The target is a Bet v I/Major latex protein domain-containing protein from Lamiales.

Target sequence: MGITKLSQEIKVQISPKRFFKAMVTESETNLPKVIPKAIKSVEILHGDGGSGTIRKTTFADGSAATYKIHALETENYECKFSMIEGSTLGDKLESIHFDQKIVDTKDGGCIVKLETEYHTKGDIQLSDDEIKVAKEQNIGYYSLAEETLLANPSICA

Starting minibinder sequence: SLREVILETLRELLPDDPDLLEFLISQVERFARRHPDEADEEEDEDEDDDSVRRKIYRILGFGFFGPRVQKIVEEIFERYKKQQ

The predicted pose of the binder on its target:
Amino acid sequence: MGITKLSQEIKVQISPKRFFKAMVTESETNLPKVIPKAIKSVEILHGDGGSGTIRKTTFADGSAATYKIHALETENYECKFSMIEGSTLGDKLESIHFDQKIVDTKDGGCIVKLETEYHTKGDIQLSDDEIKVAKEQNIGYYSLAEETLLANPSICA
Amino acid sequence: SLREVILETLRELLPDDPDLLEFLISQVERFARRHPDEADEEEDEDEDDDSVRRKIYRILGFGFFGPRVQKIVEEIFERYKKQQ
Repeated sequence: MGITKLSQEIKVQISPKRFFKAMVTESETNLPKVIPKAIKSVEILHGDGGSGTIRKTTFADGSAATYKIHALETENYECKFSMIEGSTLGDKLESIHFDQKIVDTKDGGCIVKLETEYHTKGDIQLSDDEIKVAKEQNIGYYSLAEETLLANPSICA
Repeated sequence: SLREVILETLRELLPDDPDLLEFLISQVERFARRHPDEADEEEDEDEDDDSVRRKIYRILGFGFFGPRVQKIVEEIFERYKKQQ
């Protein structure tokens, strides 16, 4: 099994507390509100939303992904989770692991410090172009949430 | 251009799903704003077919690797290569 690592910092014009609430807290309620054009539903399959939780996200095109929460540190705005099933995994990937930290920029916004690990089948490594796709996908995810939160001050306020 | 092929193909293949169509069109527009130098860039002759497909996925943005979107990406790719 190969591992390809990706580090990103994504600037967001939303306070760290509000953005963590939007993206992590009570995700079955909040994610469809925060990314309504892309996320159709989030269903808790097991657990209470914290460590050990398994959840299923259904996307607007009808595809789905299953996630497992490994660690949740609310005081530090940190969440470690993985995609364990989903069409995004394709033929090359067994899982995708995320370490997401939200850091106060002290100007009303935050930075998402995202460490991603792509766990591949066999000795496969992701190409530079595949990494570019992964980077754009991750930026898009947080950017879509930011757009909703800026347009709707009451959501996850 | 690749962007024009994407937009034409989306409009042709998704007329019965206006919410998904509107979302994907907005993703193309967001990509163009983030990467203005890349929005109408033609593929290098030395790039393989999978690089073109991956650029299409980059342009379409977050989260769509389901069978329906995969088929749309293939149709976009085929139409783009036919124009080249």

All structures and effects on binding described here are computed predictions, not measurements.

Does binding survive the binder substitution Phe62 to Val intact?

Prediction: No, it weakens sharply against the starting design, which is the first baseline. The binder's Phe62 reaches from a loop to target Ala38, Phe59, Gly140, Tyr141 and Leu144. With valine, no reliable binding pose emerges. The short, branched side chain probably cannot cover this largely hydrophobic patch as the ring does.

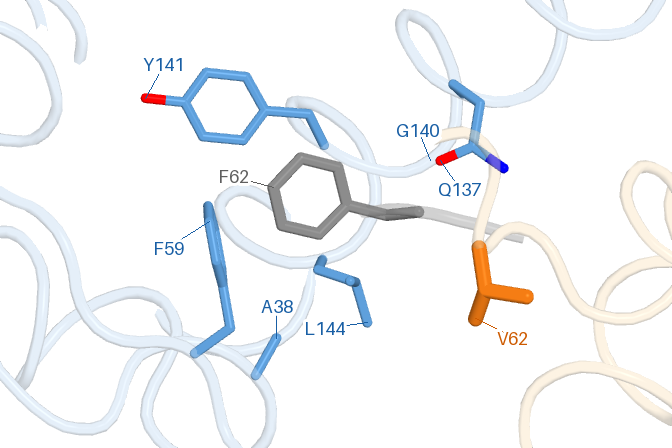
Phe62 to Val is overlaid on the earlier pose, with the old side chain gray, the new one orange, and target residues including Phe59, Tyr141 and Leu144 blue. Each close-up shows one of several predicted models, with close polar atoms joined by dashes; the discussion ignores those that don't recur across predictions.

Is binding enhanced in the candidate carrying Phe31 to Asn and Phe62 to Thr?

Prediction: No, it is greatly diminished. In the baseline, Phe31 on binder helix 2 rests against target Glu136. Trading both rings for small polar groups leaves the binder without a convincing placement. Losing Phe62 may be explanation enough, so the cost of Asn31 is unknown.

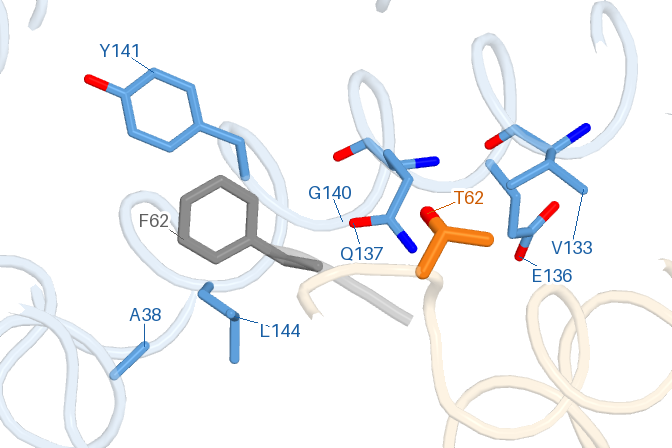
Phe62 to Thr is overlaid on the earlier pose near target Ala38, Tyr141 and Leu144.

Is binding increased, decreased or unchanged by Glu22 to Gln with Arg58 to Lys?

Prediction: Decreased, by a wide margin. Glu22 on binder helix 2 only grazes target Lys37, while Arg58 on helix 3 lies against target Lys132 and Val133. Both substitutions are chemically mild, yet the modelled complex becomes too uncertain to show which does the harm.

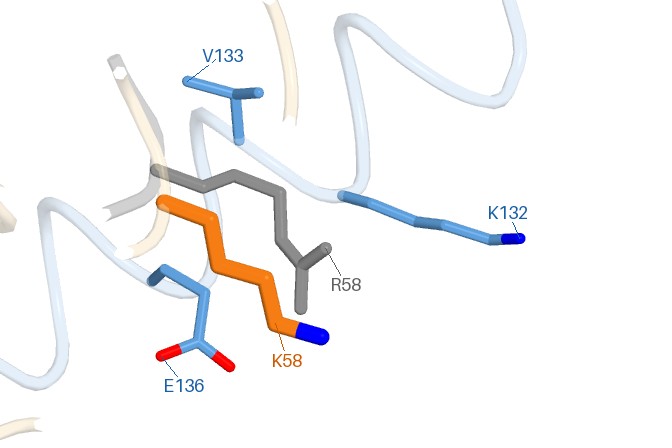
Arg58 to Lys is shown with target Lys132, Val133 and Glu136.

Does pairing Arg58 to Leu with Gly63 to Tyr affect how the binder binds?

Prediction: It seems to: binding weakens greatly, and no dependable pose remains. Leucine removes the charge and some of the reach of binder Arg58. Tyrosine adds a bulky ring where the loop's glycine just brushes target Thr88 and Gln137. Either could disturb the fit.

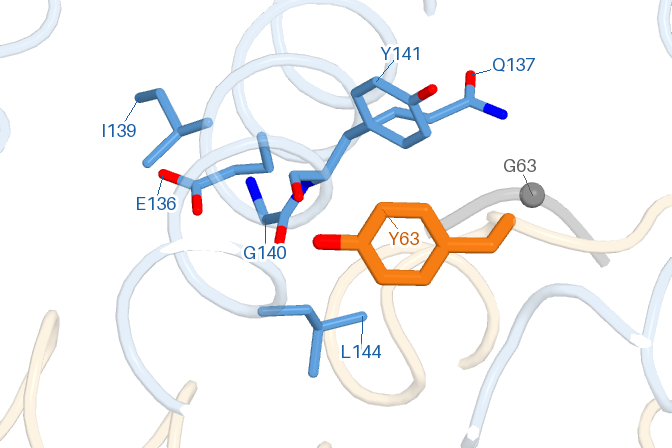
Gly63 to Tyr is shown with target residues including Gln137, Gly140 and Tyr141.

Up, down or flat: where does binding go with Phe65 to Asn and Gly66 to Gln?

Prediction: Far down. In the baseline's loop, Phe65 leans on target Thr88 and the Gly66 backbone hydrogen-bonds to target Asp61. The candidate cannot be placed with confidence. Glycine allows backbone shapes that other residues resist, so its loss is a plausible cause, though this pair does not isolate it.

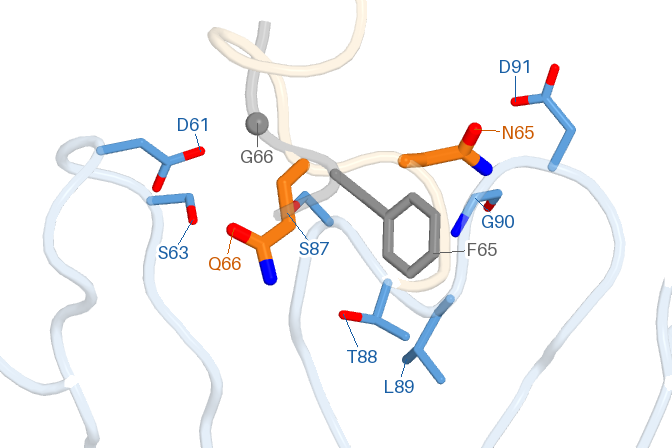
Phe65 to Asn and Gly66 to Gln are overlaid on the earlier pose near target Asp61, Ser87 and Thr88.

Does binding survive Arg34 to Lys and Arg54 to Asn intact?

Prediction: Yes, and it improves, making this candidate the baseline. On binder helix 2, Lys34 gives up arginine's salt bridge to target Glu136. On helix 3, Asn54 still meets target Asp129 and Val133 but loses the Asp129 salt bridge and the Glu130 contact. Elsewhere, binder Leu20 reaches target Ala60, and binder Phe64 gains contact with target Met83 and a backbone hydrogen bond to target Ser63. These gains may outweigh the lost charge pairs.

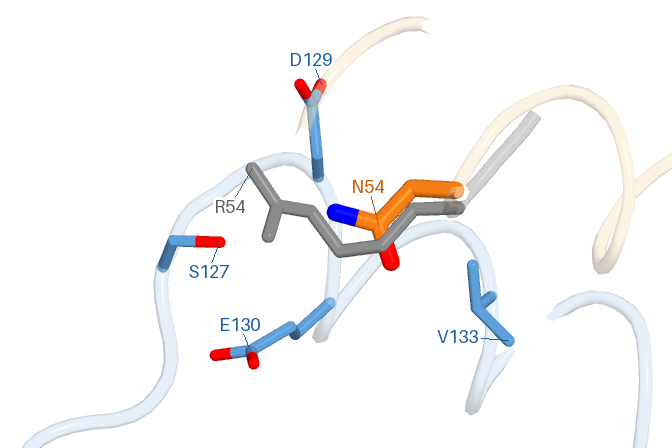
Arg54 to Asn is shown with target Ser127, Asp129, Glu130 and Val133.

Is binding enhanced by Tyr57 to Lys together with Phe65 to Ser?

Prediction: Yes, enhanced, and both join the baseline. Lys57 on binder helix 3 touches target Val133, as tyrosine does. Binder Phe65 only skims the target in the previous baseline, whereas Ser65 nestles against target Ser87 and Thr88, hydrogen-bonding to Thr88 and, through its backbone, to target Asp61. A small hydroxyl side chain seems suited to this polar patch, although serine is not tested alone and binder Phe64 also shifts, onto target Ala38, Ala60 and Asp61.

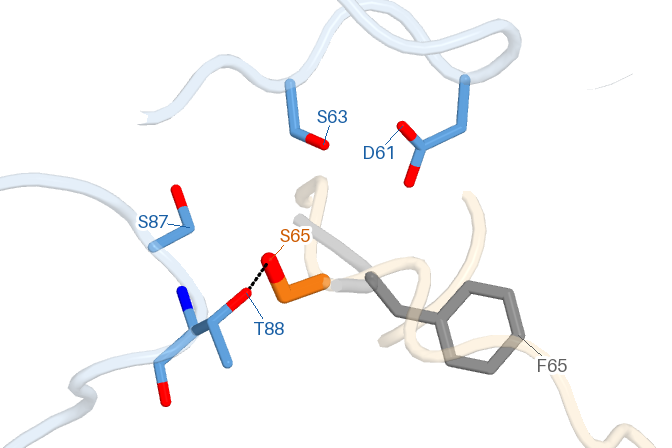
Phe65 to Ser is shown with target Asp61, Ser63, Ser87 and Thr88.

Does Gly66 to Gln alone leave binding increased, decreased or unchanged?

Prediction: Greatly decreased. The baseline's Gly66 makes a backbone hydrogen bond to target Asp61, and glutamine here is enough to leave no trustworthy pose. The binder loop probably needs glycine's backbone freedom or small size.

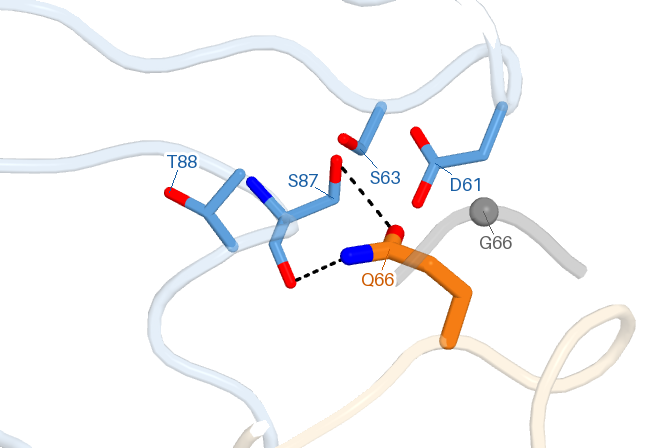
Gly66 to Gln is shown with target Asp61, Ser63, Ser87 and Thr88.

Do Phe23 to Tyr and Asn54 to Val affect binding?

Prediction: They seem to: binding weakens sharply. Tyr23 on binder helix 2 still lies against target Lys37, Ala38 and Leu144, and Val54 against target Asp129 and Val133, so local contacts do not explain the drop. Elsewhere, binder Ser51 and Ser65 lose hydrogen bonds to target Asp129 and Asp61, and binder Arg58 approaches the like charge of target Lys132. A new salt bridge from binder Glu22 to target Lys37 apparently cannot compensate.

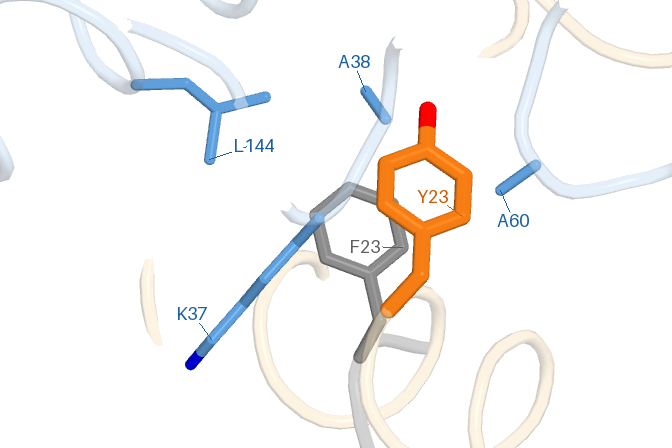
Phe23 to Tyr is shown with target Lys37, Ala38, Ala60 and Leu144.

Up, down or flat: how does Lys34 to Arg move binding?

Prediction: Up, and the restored arginine enters the baseline. Lysine hardly reaches target Glu136 and Ile139, while arginine forms a salt bridge with the first and rests on the second. Binder Phe31 and Arg58 also close against target Glu136, and binder Arg30 against target Leu144. Arginine's longer reach and broad charged group probably suit this site, which suggests that the earlier paired gain comes from Asn54.

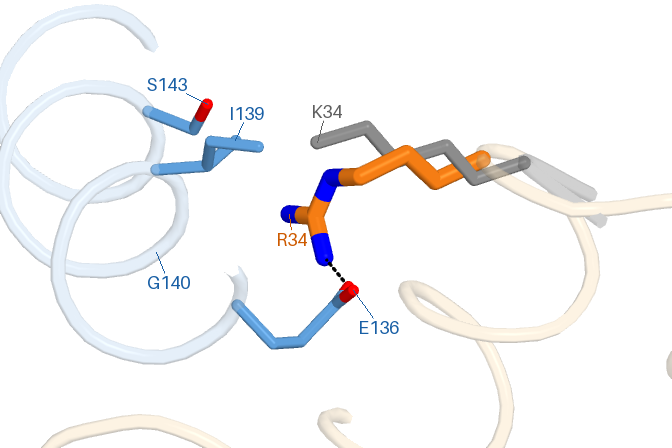
Lys34 to Arg is shown with target Glu136, Ile139, Gly140 and Ser143.

Does binding survive Gly61 to Ala and Gly66 to Lys intact?

Prediction: No, it weakens greatly. In the binder loop, Ala61 has only glancing contacts, like the glycine it replaces, while Lys66 loses the backbone hydrogen bond to target Asp61. The pose shifts, and binder Arg30 switches its salt bridge from target Glu147 to Glu136. Added bulk in the loop may be displacing the binder.

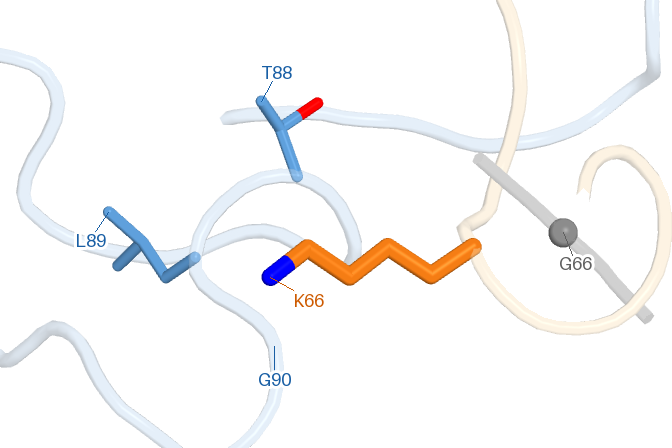
Gly66 to Lys is shown near target Thr88, Leu89 and Gly90, with the old binder overlaid on the new pose.

Is binding enhanced in the candidate with Phe64 to Leu and Gly66 to Lys?

Prediction: No, diminished. The loop's Phe64 covers target Ala38, Ala60 and Asp61, but Leu64 only grazes Asp61. Binder Lys66 again lacks glycine's hydrogen bond, and neighbouring Ser65 loses bonds to target Ser87 and the Thr88 backbone while gaining one to Asp61. The loop appears less well seated.

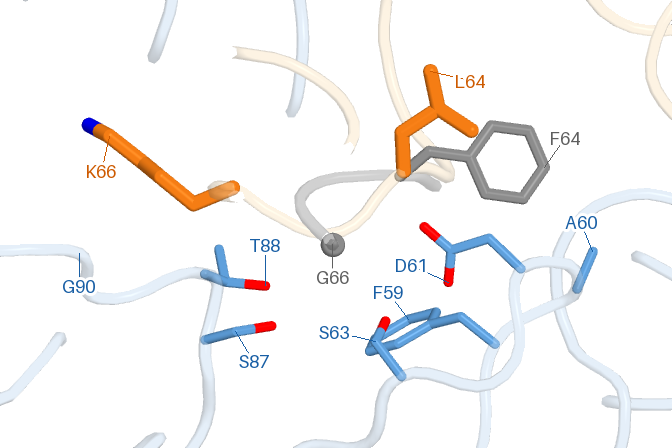
Phe64 to Leu and Gly66 to Lys are shown with target residues including Ala60, Asp61, Ser87 and Thr88.

Is binding increased, decreased or unchanged by Phe64 to Leu with Arg79 to Gln?

Prediction: Essentially unchanged, and the baseline stays. Binder Leu64 keeps contact with target Ala60 and Asp61, though not Ala38. Position 79 on binder helix 4 has no lasting target contact with either residue. Leucine seems adequate at 64, pointing to Lys66 as the previous candidate's problem.

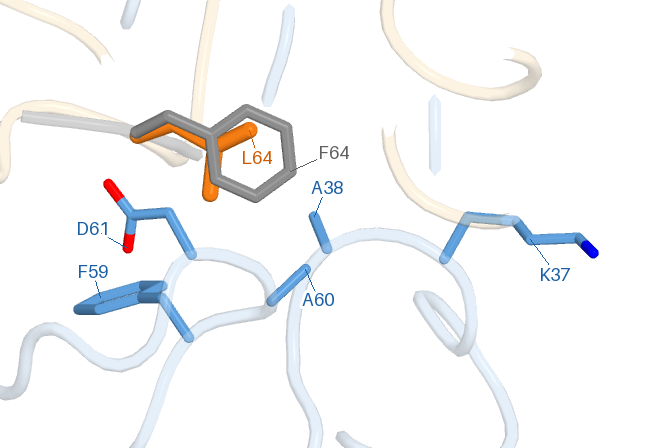
Phe64 to Leu is shown with target residues including Ala38, Ala60 and Asp61.

Does Gly66 to Lys by itself affect binding?

Prediction: It seems to: binding weakens greatly. Here lysine does touch target Asp61 and hydrogen-bonds to its backbone. However, binder Phe62 loses contact with target Gln137 and Gly140, and binder Arg58 loses its salt bridge to target Glu136. Accommodating a long side chain at 66 apparently costs contacts elsewhere.

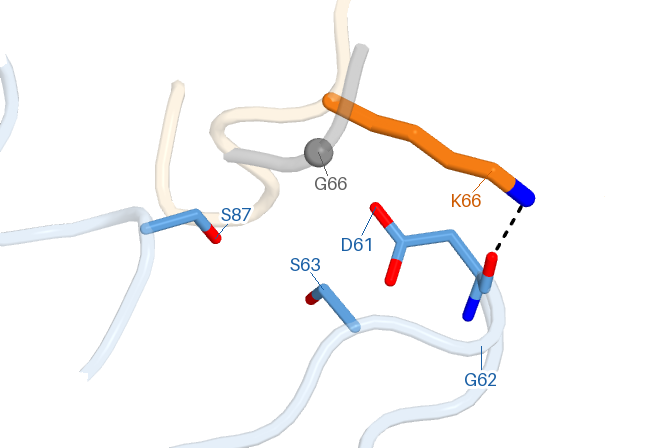
Gly66 to Lys is shown with target Asp61, Gly62, Ser63 and Ser87.

Up, down or flat: what do Glu22 to Arg and Arg58 to Leu do to binding?

Prediction: Far down. Binder Arg22 loses glutamate's faint contact with target Lys37. Binder Leu58 still meets target Lys132, Val133 and Glu136 but cannot form arginine's salt bridge to Glu136, and binder Arg30 turns there from target Glu147. Disrupted charge pairing is a likely cause, despite a new bridge from binder Glu38 to target Lys132, but neither substitution is isolated.

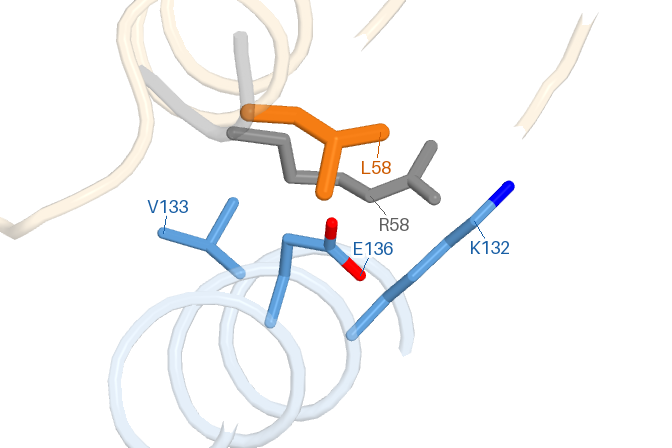
Arg58 to Leu is shown with target Lys132, Val133 and Glu136.

Does binding survive Arg34 to Tyr and Ser51 to Lys intact?

Prediction: No, it weakens severely. Binder Tyr34 lies against target Ile139 and Ser143, and Lys51 on helix 3 gives up serine's hydrogen bond to target Asp129. Target Glu136 loses its salt bridges from binder positions 34 and 58, while binder Arg30 again leaves target Glu147 for it. A neutral ring probably cannot replace arginine beside this acid.

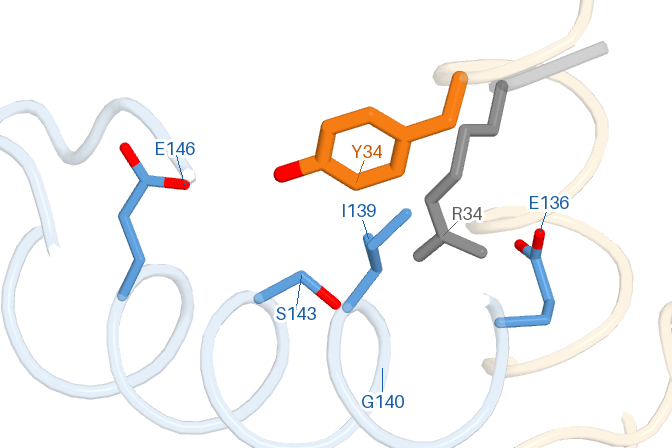
Arg34 to Tyr is shown with target residues including Glu136, Ile139 and Ser143.

Is binding enhanced by Ser51 to Lys alone?

Prediction: No, essentially unaltered, so the baseline keeps serine. Lysine rests against target Asp129 in place of the hydrogen bond. That bond seems dispensable, which implicates Tyr34 in the preceding loss.

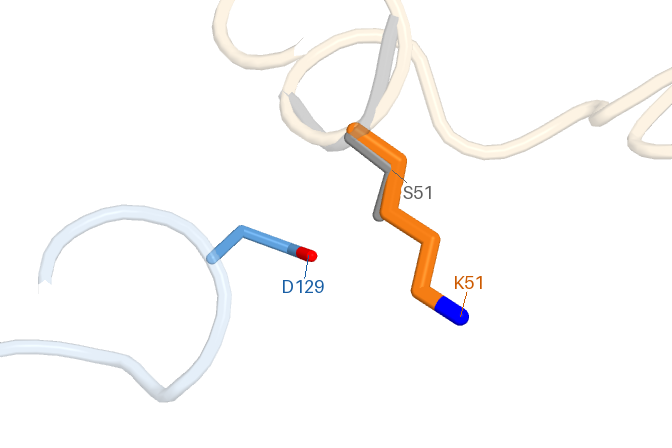
Ser51 to Lys is shown with target Asp129.

Do Phe64 to Leu and Pro67 to Glu leave binding increased, decreased or unchanged?

Prediction: About unchanged, and neither is carried forward. Binder Leu64 again holds target Ala60 and Asp61, and position 67 on helix 4 makes no stable target contact before or after. Binder Phe62 loses touch with target Phe59 at no evident cost.

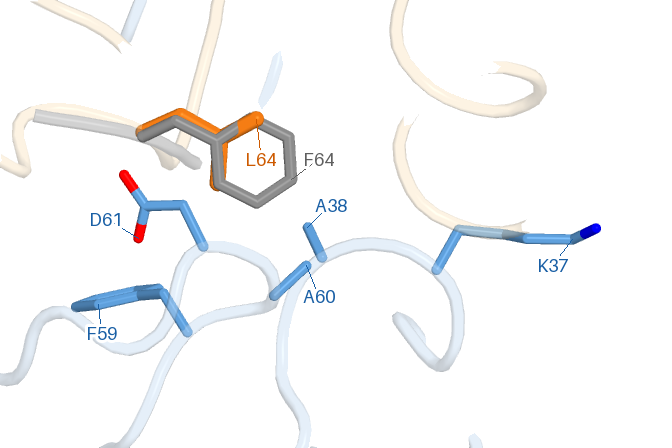
Phe64 to Leu is shown with target residues including Phe59, Ala60 and Asp61.

Which candidate is best overall?

Prediction: The one carrying Arg54 to Asn, Tyr57 to Lys and Phe65 to Ser, with Arg34 restored. Its interface is modelled with confidence, and its predicted binding is far better than that of the starting design.

Final sequence: SLREVILETLRELLPDDPDLLEFLISQVERFARRHPDEADEEEDEDEDDDSVRNKIKRILGFGFSGPRVQKIVEEIFERYKKQQ

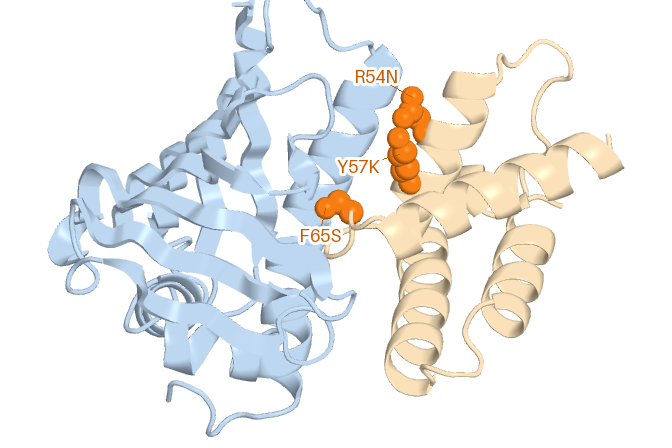
The final complex has the target in pale blue and the binder in pale orange, with the substituted Asn54, Lys57 and Ser65 side chains as orange spheres.

What does this target want from a binder?

The predictions favor a binder loop with a large hydrophobic ring, Phe62, on the patch around target Tyr141 and Leu144, and Gly66 beside target Asp61. Between them, position 64 accepts phenylalanine or leucine, and small, polar Ser65, introduced together with Lys57, hydrogen-bonds to target Ser87 and Thr88.

On the binder helices, they favor Arg34 and probably Arg58 paired with target Glu136, and apparently neutral, polar Asn54 beside target Asp129 and Val133. Binder Phe23, Phe31 and Arg30, the last paired with target Glu147, add contacts whose individual worth is untested. Binder positions 51, 67 and 79 tolerate the substitutions tried.

The predictions argue against shrinking binder Phe62, putting a long side chain at 66, or replacing the arginines that face target Glu136, even with lysine.